The target is a catechol 2,3-dioxygenase-like lactoylglutathione lyase family enzyme from Kribbella.

Target sequence: MTEQIPLSGVVLDAPDPRELAKFYRQLLGWEIVQDDENWAQLRGPAGSSKISIQREPHHRPPAWPSEPDRQQMQLHLDFEISDLGEAQQRAVSAGATVMDWQPQEEGVRIFADPVGHVFCLFLPGW

Starting antibody Fv, with its heavy (HC) and light (LC) chains each numbered sequentially: VH: EVQLVESGGGLVQPGGSLRLSCAASGFDIDFYIIHWVRQAPGKGLEWVAGIFPDGSRTYYADSVKGRFTISADTSKNTAYLQMNSLRAEDTAVYYCARRSAKRGSGFGYWGQGTLVTVSS VL: DIQMTQSPSSLSASVGDRVTITCRASQFIYYNLLAWYQQKPGKAPKLLIYGASTLESGVPSRFSGSGSGTDFTLTISSLQPEDFATYYCQQLYSSPYTFGQGTKVEIK

Predicted structure:
């Protein structure tokens, strides 16, 4: 049988890892477990992959939707939630921006974090 | 389970008005965009309008903008299409539809349609 | 607005034939927001394929979808008697969520 390799986490770039970590703590309720100028890390519920943030002074916000001559997002985060209205209020209160283009808004809401990383909040089954 | 039932179709003269209803059961329309799609006799499907659950956003095809108004009454679990200034080319079977609850999905649920005939 | 153009408008085929229907969008359809429907006379459309290539639950595996961007294809690998119908594509990328004009598949 083939040994499975677990995904340990994802790493986001940002100009200020500490500031972005505070956003994700407020959004997700996760614990900040590393907190350094060049690196921050959040730990979620048991079984969740980690989110880490690496300092990148040249970070550029990606376009949404994709455009040929602009920075491509390449990746985005998906978070399953139980109520879109409540989740959107929580995201905006934490500092997220609701994106203008929402192709499936009854089940998925698309945001940018404070430095432009695209993420989705979605209902079960979406 | 999930059902959509259109009603309110009929015969109307050009320039007249008609209101269609889309009664939903098996789900709460507060959580889904309700779409209207029409099909003229012997012709293809034409998307007409959509309404976001809280009424905050409504969407219309150019062919009906300014003449049709989509609305919803969440206490009755029903969406409506108010059709004004009707023309002969509005003659069609009118369906209401909803997406399946899956990312990227199309319209997985349709009513049986209600016929609107606009004729002198 | 995004225009969806199907080819052919109609075709005649025999049971067992491989059938291919194409759908072309006037603009790039990002994120594979493209669906295919089957409609029989007097009935509401039935969703076959969503996300350009994903089979809706309960749809026979002889149906498949492919393509991306502006060019999309519905294939029926071995036509059955119940497959004689009209087929529509629809883009779900940008309102208005336009349909193709339809492709009628008839008995030869």
């Amino acid at each position: 049988m083939t040994e499975q390799i677990p995904l340990s986490g994802v790493v986001l770039d940002a100009p200020d890892p500490r500031e972005l970590a505070k956003f994700y703590r407020q959004l997700l309720g996760w614990e900040i477990v590393q907190d350094d100028e060049n690196w921050a890390q959040l730990r979620g519920p048991a079984g969740s992959s980690k989110i880490s943030i690496q300092r990148e002074p040249h970070h550029r916000p990606p376009a949404w939707p994709s455009e040929p001559d602009r920075q491509q997002m390449q990746l985005h985060l998906d978070f399953e939630i139980s109520d879109l209205g409540e989740a959107q209020q929580r995201a905006v209160s934490a500092g997220a921006t609701v994106m203008d283009w929402q192709p499936q808004e009854e089940g998925v809401r698309i945001f940018a974090d404070p430095v432009g990383h695209v993420f989705c909040l979605f209902l079960p089954g979406w | 389970e999930v059902q959509l039932v259109e009603s309110g179709g009929g015969l109307v003269q050009p320039g007249g008005s008609l209101r269609l209803s889309c009664a939903a059961s098996g789900f709460d329309i507060d959580f889904y965009i309700i779409h209207w799609v029409r099909q003229a006799p012997g012709k293809g499907l034409e998307w007409v309008a959509g309404i976001f659950p809280d009424g905050s956003r409504t969407y219309y095809a150019d062919s009906v903008k300014g003449r049709f108004t989509i609305s919803a009454d969440t206490s009755k679990n029903t969406a409506y299409l108010q059709m004004n200034s009707l023309r002969a080319e509005d003659t069609a079977v009118y369906y209401c539809a909803r997406r399946s609850a899956k990312r990227g999905s199309g319209f997985g649920y349709w009513g049986q349609g209600t016929l609107v005939t606009v004729s002198s | 607005d995004i225009q969806m153009t199907q080819s052919p408008s109609s075709l005649s085929a025999s049971v067992g034939d491989r059938v291919t229907i194409t759908c072309r969008a006037s603009q790039f359809i990002y994120y594979n927001l493209l669906a295919w429907y089957q409609q029989k006379p007097g009935k509401a459309p039935k969703l076959l394929i969503y996300g350009a290539s994903t089979l809706e639950s309960g749809v026979p595996s002889r149906f498949s979808g492919s393509g991306s961007g502006t060019d999309f294809t519905l294939t029926i690998s071995s036509l059955q008697p119940e497959d004689f119908a009209t087929y529509y594509c629809q883009q779900l990328y940008s309102s208005p969520y336009t349909f193709g004009q339809g492709t009628k598949v008839e008995i030869k």

The structures and binding effects described here, however plausible, are computed predictions rather than measurements.

## Candidate 1

The grip of the HC K102R/LC Y31S variant on the target is predicted to loosen. In the starting design, which remains the baseline, LC Y31 lies against target W64 and W101 and hydrogen-bonds to the S66 backbone, while HC K102 only grazes the target. The variant cannot be placed reliably, but losing the aromatic ring seems the likelier cost.

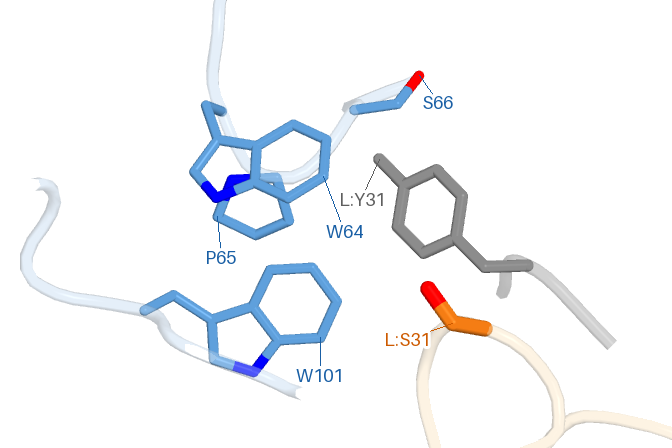
LC Y31S near target W64, S66 and W101, with the old side chain gray, the new one orange and target residues blue. In every panel, a dashed line is a polar contact in that particular model; the description keeps to bonds found in a majority of the models.

## Candidate 2

Upon HC R57Y/HC R99K, the complex is expected to form less readily. HC R57 makes a salt bridge with target E105, which tyrosine cannot reproduce. HC R99 hydrogen-bonds to target Q104 and the P103 backbone. With no dependable model of the variant, either edit could be responsible.

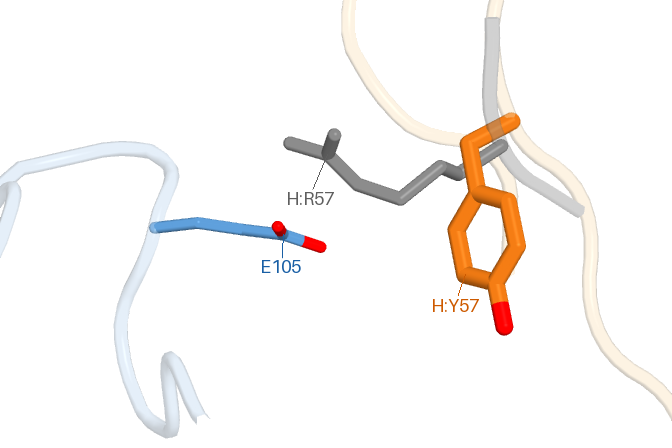
HC R57Y beside target E105, overlaid on the baseline pose.

## Candidate 3

The thing to know about HC I33K/HC F52Y/HC A101F is that it weakens the predicted interaction. In the baseline, HC I33 rests against target E105 and E106, HC F52 against E105, and HC A101 against W126. A lysine near two glutamates looks attractive on charge alone, but the new arrangement is uncertain and the contacts leave the loss unexplained.

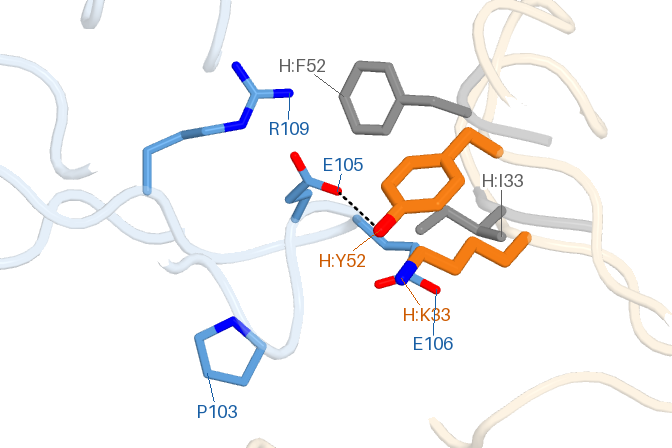
HC I33K/HC F52Y near target E105, E106 and R109.

## Candidate 4

There is reason to expect that HC A101S/HC G104F makes binding weaker. HC G104 hydrogen-bonds through its backbone to target Q104. Phenylalanine may crowd this part of CDR-H3, while serine puts a polar group beside target W126. No trustworthy pose emerges to test either idea.

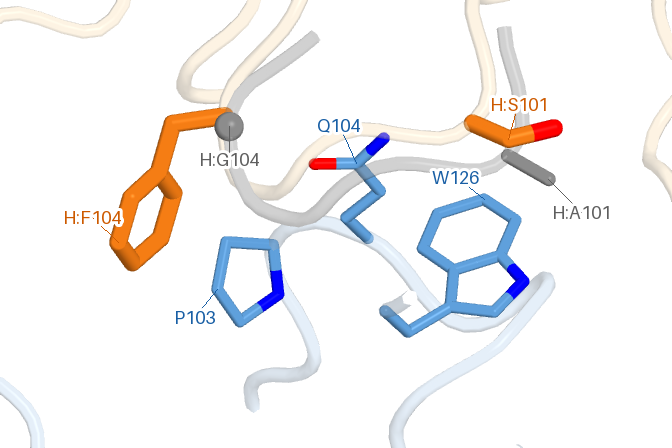
HC A101S/HC G104F with target P103, Q104 and W126.

## Candidate 5

The modelled grip of the HC G55R/LC L33F variant tightens. Where glycine has no steady contact, HC R55 forms a salt bridge with target E105, although it also approaches the like-charged R109. LC F33 keeps the leucine's contacts with target W101 and P103 and extends to Q104.

Nearby, HC D54 gains a salt bridge with target R109, and HC I33 trades packing against target E105 for a backbone hydrogen bond to E106. Better charge pairing and broader packing could both contribute. Both edits enter the baseline.

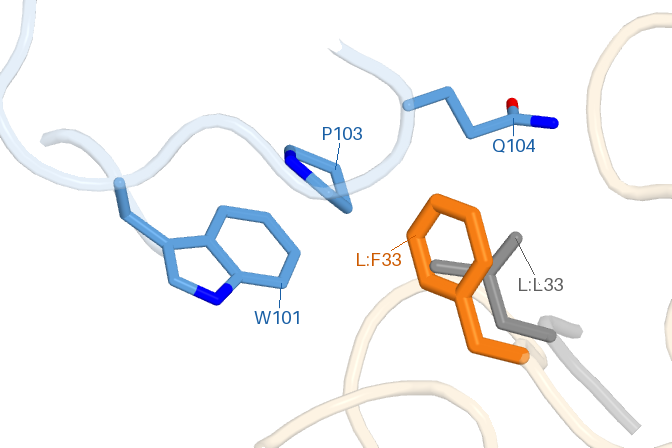
LC L33F with target W101, P103 and Q104.

## Candidate 6

Upon HC Y32K/HC I33M/HC D54Y, the complex is predicted to form far less readily. Tyrosine removes the charge that pairs HC D54 with target R109, and methionine may disturb the fit of HC I33 against target E106. HC Y32 has only glancing contacts to lose. These are inferences from the baseline, since the variant's position is unresolved.

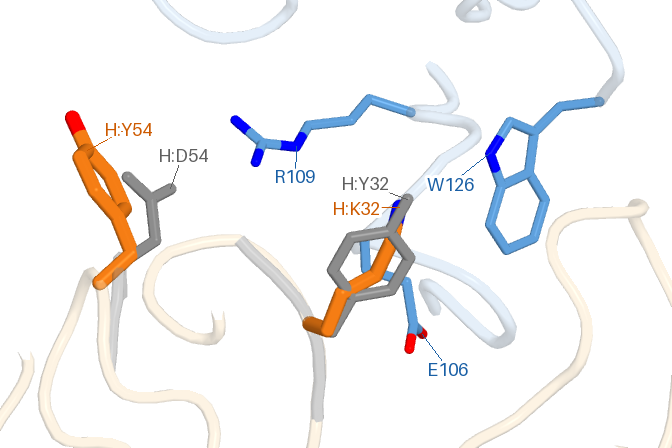
HC D54Y/HC Y32K near target E106, R109 and W126, overlaid on the baseline pose.

## Candidate 7

HC R57Y/LC Y30Q/LC Y93E greatly weakens the computed interaction. It gives up the HC R57 salt bridge to target E105, along with the rings that cover target S66 and W101. No reliable pose is found, though glutamate is plausibly a poor replacement for an aromatic partner of tryptophan.

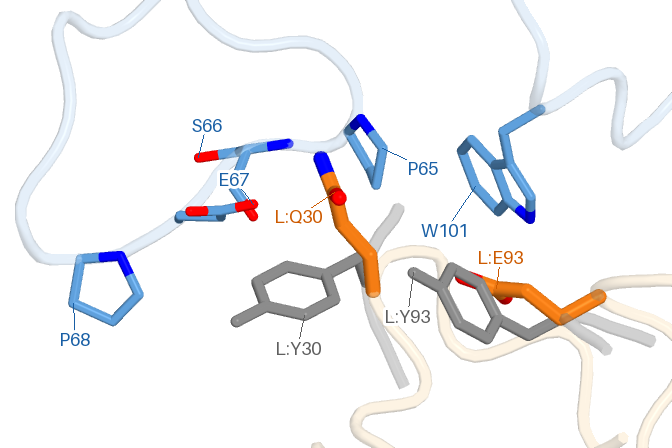
LC Y30Q/LC Y93E near target S66, E67 and W101.

## Candidate 8

There is reason to expect that HC A101Y/LC Y30F makes binding much weaker. Tyrosine may be too large where HC A101 meets target W126, while LC Y30, against target S66, loses only its hydroxyl. Without a credible structure, the two effects cannot be separated.

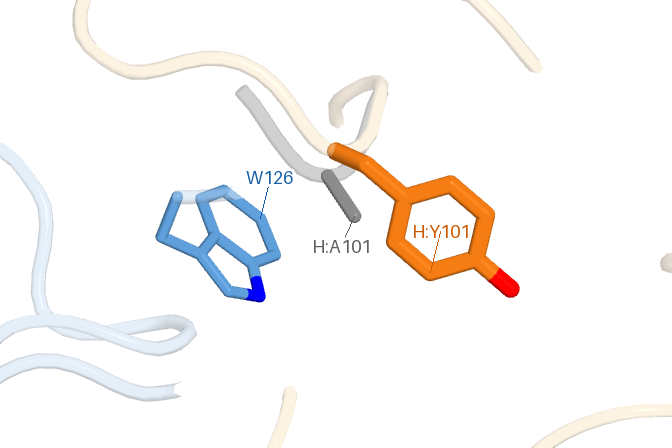
HC A101Y beside target W126.

## Candidate 9

The grip of the HC F31K/HC R99L/LC Y93F variant is predicted to tighten. HC L99 gives up the arginine's hydrogen bond to the target P103 backbone and packs against Q104, while HC S105 gains a backbone hydrogen bond to that same glutamine.

LC F93 preserves both the packing and the backbone hydrogen bond with target W101, so the hydroxyl appears dispensable. HC position 31 only brushes target E106, before and after. The contacts suggest a better fit around target Q104, though no edit is isolated. All three join the baseline.

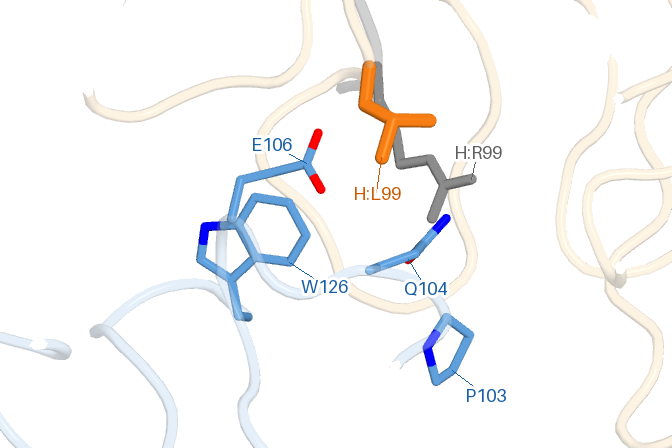
HC R99L among target P103, Q104, E106 and W126.

## Candidate 10

Upon HC A101W/LC F33W, the complex is expected to form much less readily. HC W101 adds contacts with target L123 and G125 and a hydrogen bond to the P124 backbone. However, LC W33 no longer reaches target Q104, the HC D54 salt bridge disappears, and HC I33 and LC F93 lose their backbone hydrogen bonds. The bulky rings may shift the whole interface, costing more than the local gains return.

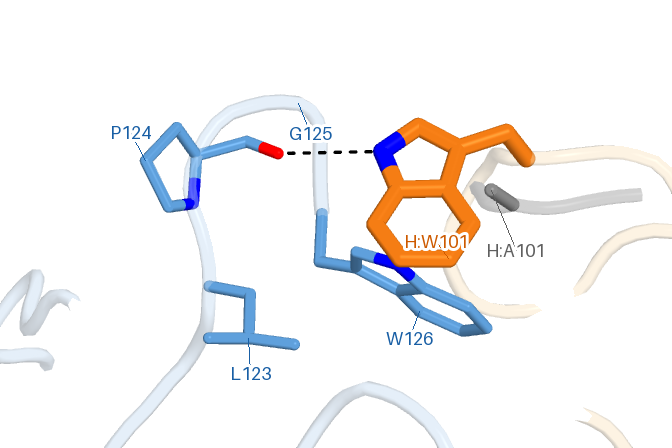
HC A101W with target L123, P124, G125 and W126.

## Candidate 11

The thing to know about HC T58I/HC A101P is that it strengthens the predicted interaction. HC P101 sits against target W126 as alanine does, HC position 58 makes no lasting contact in either form, and HC Y59 loses its hydrogen bond to target E105. These contacts do not explain the gain, although proline may steady CDR-H3 by restricting its backbone. Both edits pass into the baseline.

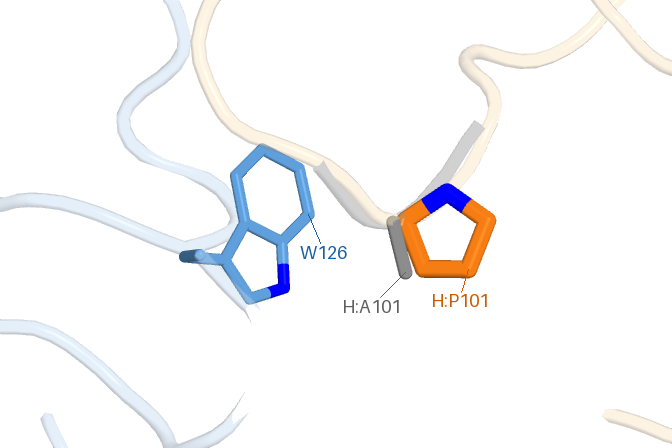
HC A101P beside target W126.

## Candidate 12

There is reason to expect that HC K31Q/HC F52L/HC R57L makes binding far weaker. HC L57 cannot form the salt bridge and scarcely reaches target E105. HC L52 keeps target E105 but loses E106, and the HC I33 backbone hydrogen bond goes too. HC position 31 stays marginal, so the likely cost is a poorer hold on the two glutamates.

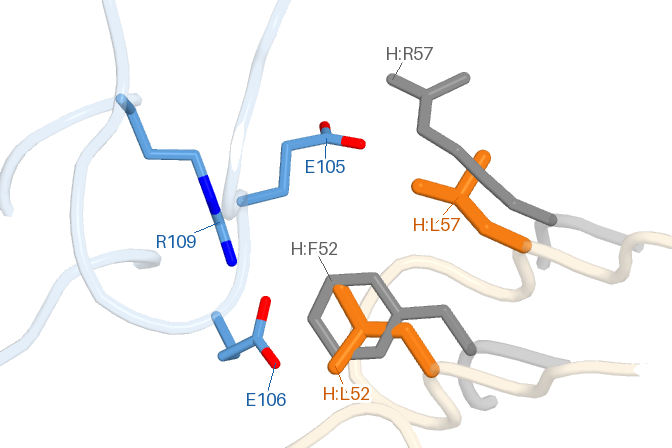
HC F52L/HC R57L near target E105, E106 and R109.

## Candidate 13

The computed grip of the LC Y30H/LC F33L variant neither tightens nor loosens appreciably. LC H30 still lies against target S66, and LC L33 retains target W101 and P103 while losing Q104. That last contact may therefore matter little, unless histidine compensates. The baseline is unchanged.

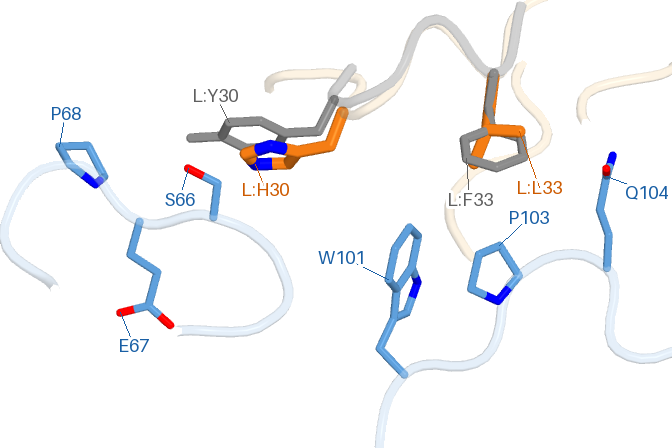
LC F33L/LC Y30H with target S66, W101, P103 and Q104.

## Candidate 14

Upon HC G104D/LC Y31W, the complex is predicted to form less readily. LC W31 keeps target W64 and W101 and reaches H76 and I110, but loses P65 and the hydrogen bond to the S66 backbone. HC D104 retains the backbone bond to target Q104, and HC R55 and HC L99 gain packing. The lost hydrogen bond, or an added negative charge facing an acidic site, may outweigh the extra contact.

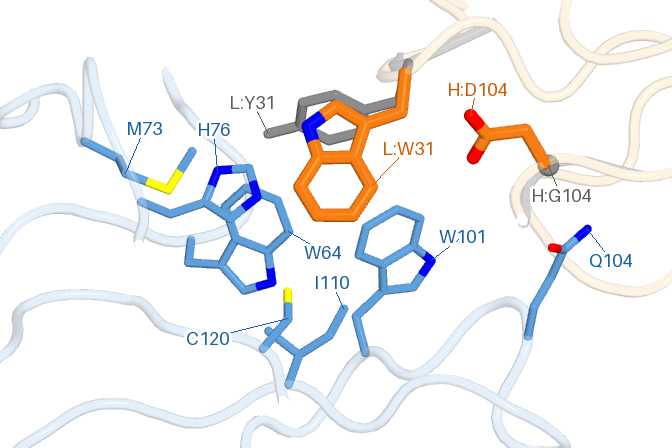
LC Y31W/HC G104D with target W64, H76, W101, Q104 and I110.

## Candidate 15

HC P101L/HC R103Y/HC G104R sharply weakens the modelled interaction. In the baseline, HC R103 forms a salt bridge with target D78, lies against V108 and W126, and hydrogen-bonds to the W126 backbone. The variant has no convincing placement. Removing that arginine while replacing both proline and glycine could cost the loop its anchor and its shape.

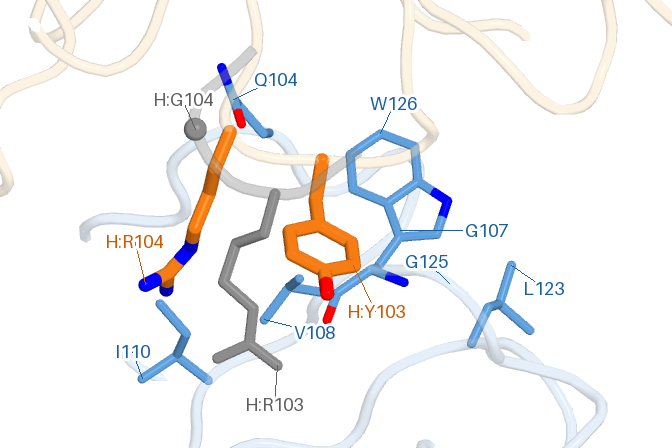
HC R103Y/HC G104R near target Q104, V108 and W126, overlaid on the baseline pose.

## Candidate 16

There is reason to expect that HC R55G/HC P101S makes binding weaker. The salt bridges from HC R55 to target E105 and from HC D54 to target R109 vanish together, just as they appear together in candidate 5. This suggests that they are coupled. HC S101 still meets target W126, but losing proline's rigidity may also contribute.

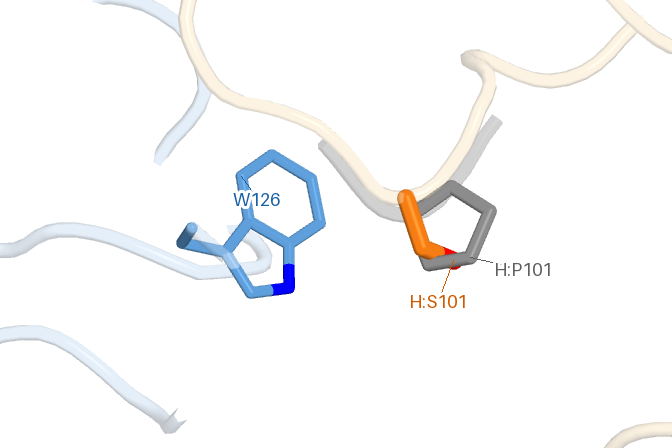
HC P101S beside target W126.

## Candidate 17

The grip of the HC R55S/HC R103F variant is predicted to loosen. HC S55 only skims target E105. HC F103 spreads over target P103, Q104, V108 and W126, but lacks the D78 salt bridge and the hydrogen bond to the W126 backbone. Wider packing and a restored bond from HC Y59 to target E105 apparently cannot replace the two arginines.

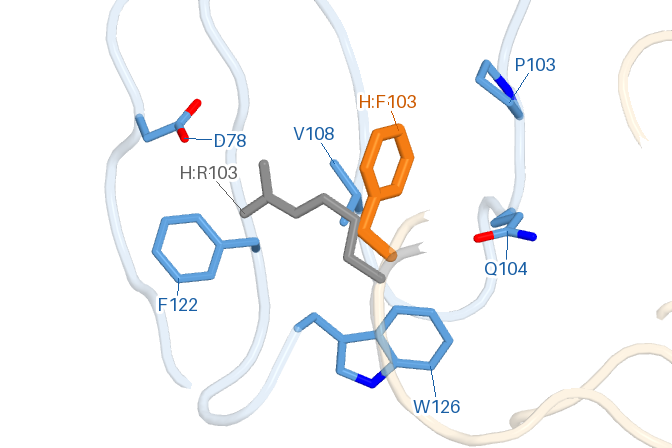
HC R103F with target D78, P103, Q104, V108 and W126.

## The resulting design

Candidate 11 is the overall best. It carries HC F31K/G55R/T58I/R99L/A101P and LC L33F/Y93F, and is predicted to bind far better than the start, with moderate confidence in the modelled interface.

Final sequence: VH: EVQLVESGGGLVQPGGSLRLSCAASGFDIDKYIIHWVRQAPGKGLEWVAGIFPDRSRIYYADSVKGRFTISADTSKNTAYLQMNSLRAEDTAVYYCARLSPKRGSGFGYWGQGTLVTVSS VL: DIQMTQSPSSLSASVGDRVTITCRASQFIYYNFLAWYQQKPGKAPKLLIYGASTLESGVPSRFSGSGSGTDFTLTISSLQPEDFATYYCQQLFSSPYTFGQGTKVEIK

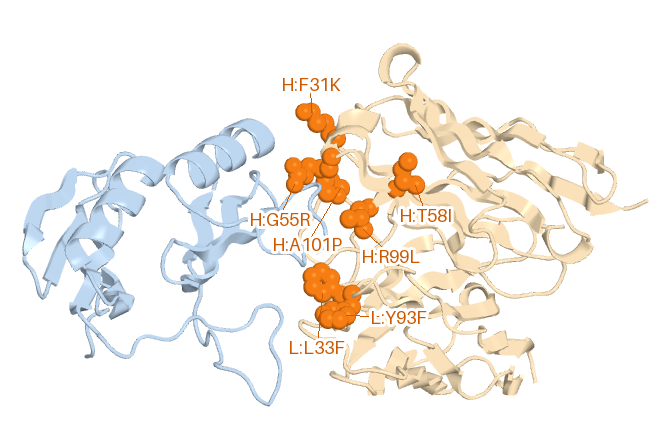
The whole final complex, with the target pale blue, the binder pale orange and side chains that differ from the start as orange spheres.

## What the predictions favor

The predictions favor complementary charges: HC R55 and HC R57 at target E105, HC R103 at target D78, and HC D54 at target R109. Beside them, HC Y32, HC I33 and HC F52 supply packing around target E106.

In CDR-H3, they favor a nonpolar HC L99 against target Q104, a compact HC P101 against target W126, and backbone hydrogen bonds from HC G104 and HC S105 to target Q104. Around target W101, they favor tyrosine at LC 31, an aromatic ring at LC 93, and phenylalanine or leucine at LC 33. LC 30 appears to accept tyrosine or histidine.

Because every candidate combines edits, these preferences remain inferences. The predictions argue against removing the paired charges, placing bulky residues or serine at HC 101, replacing HC G104, and enlarging rings to gain contact at the expense of existing hydrogen bonds and salt bridges.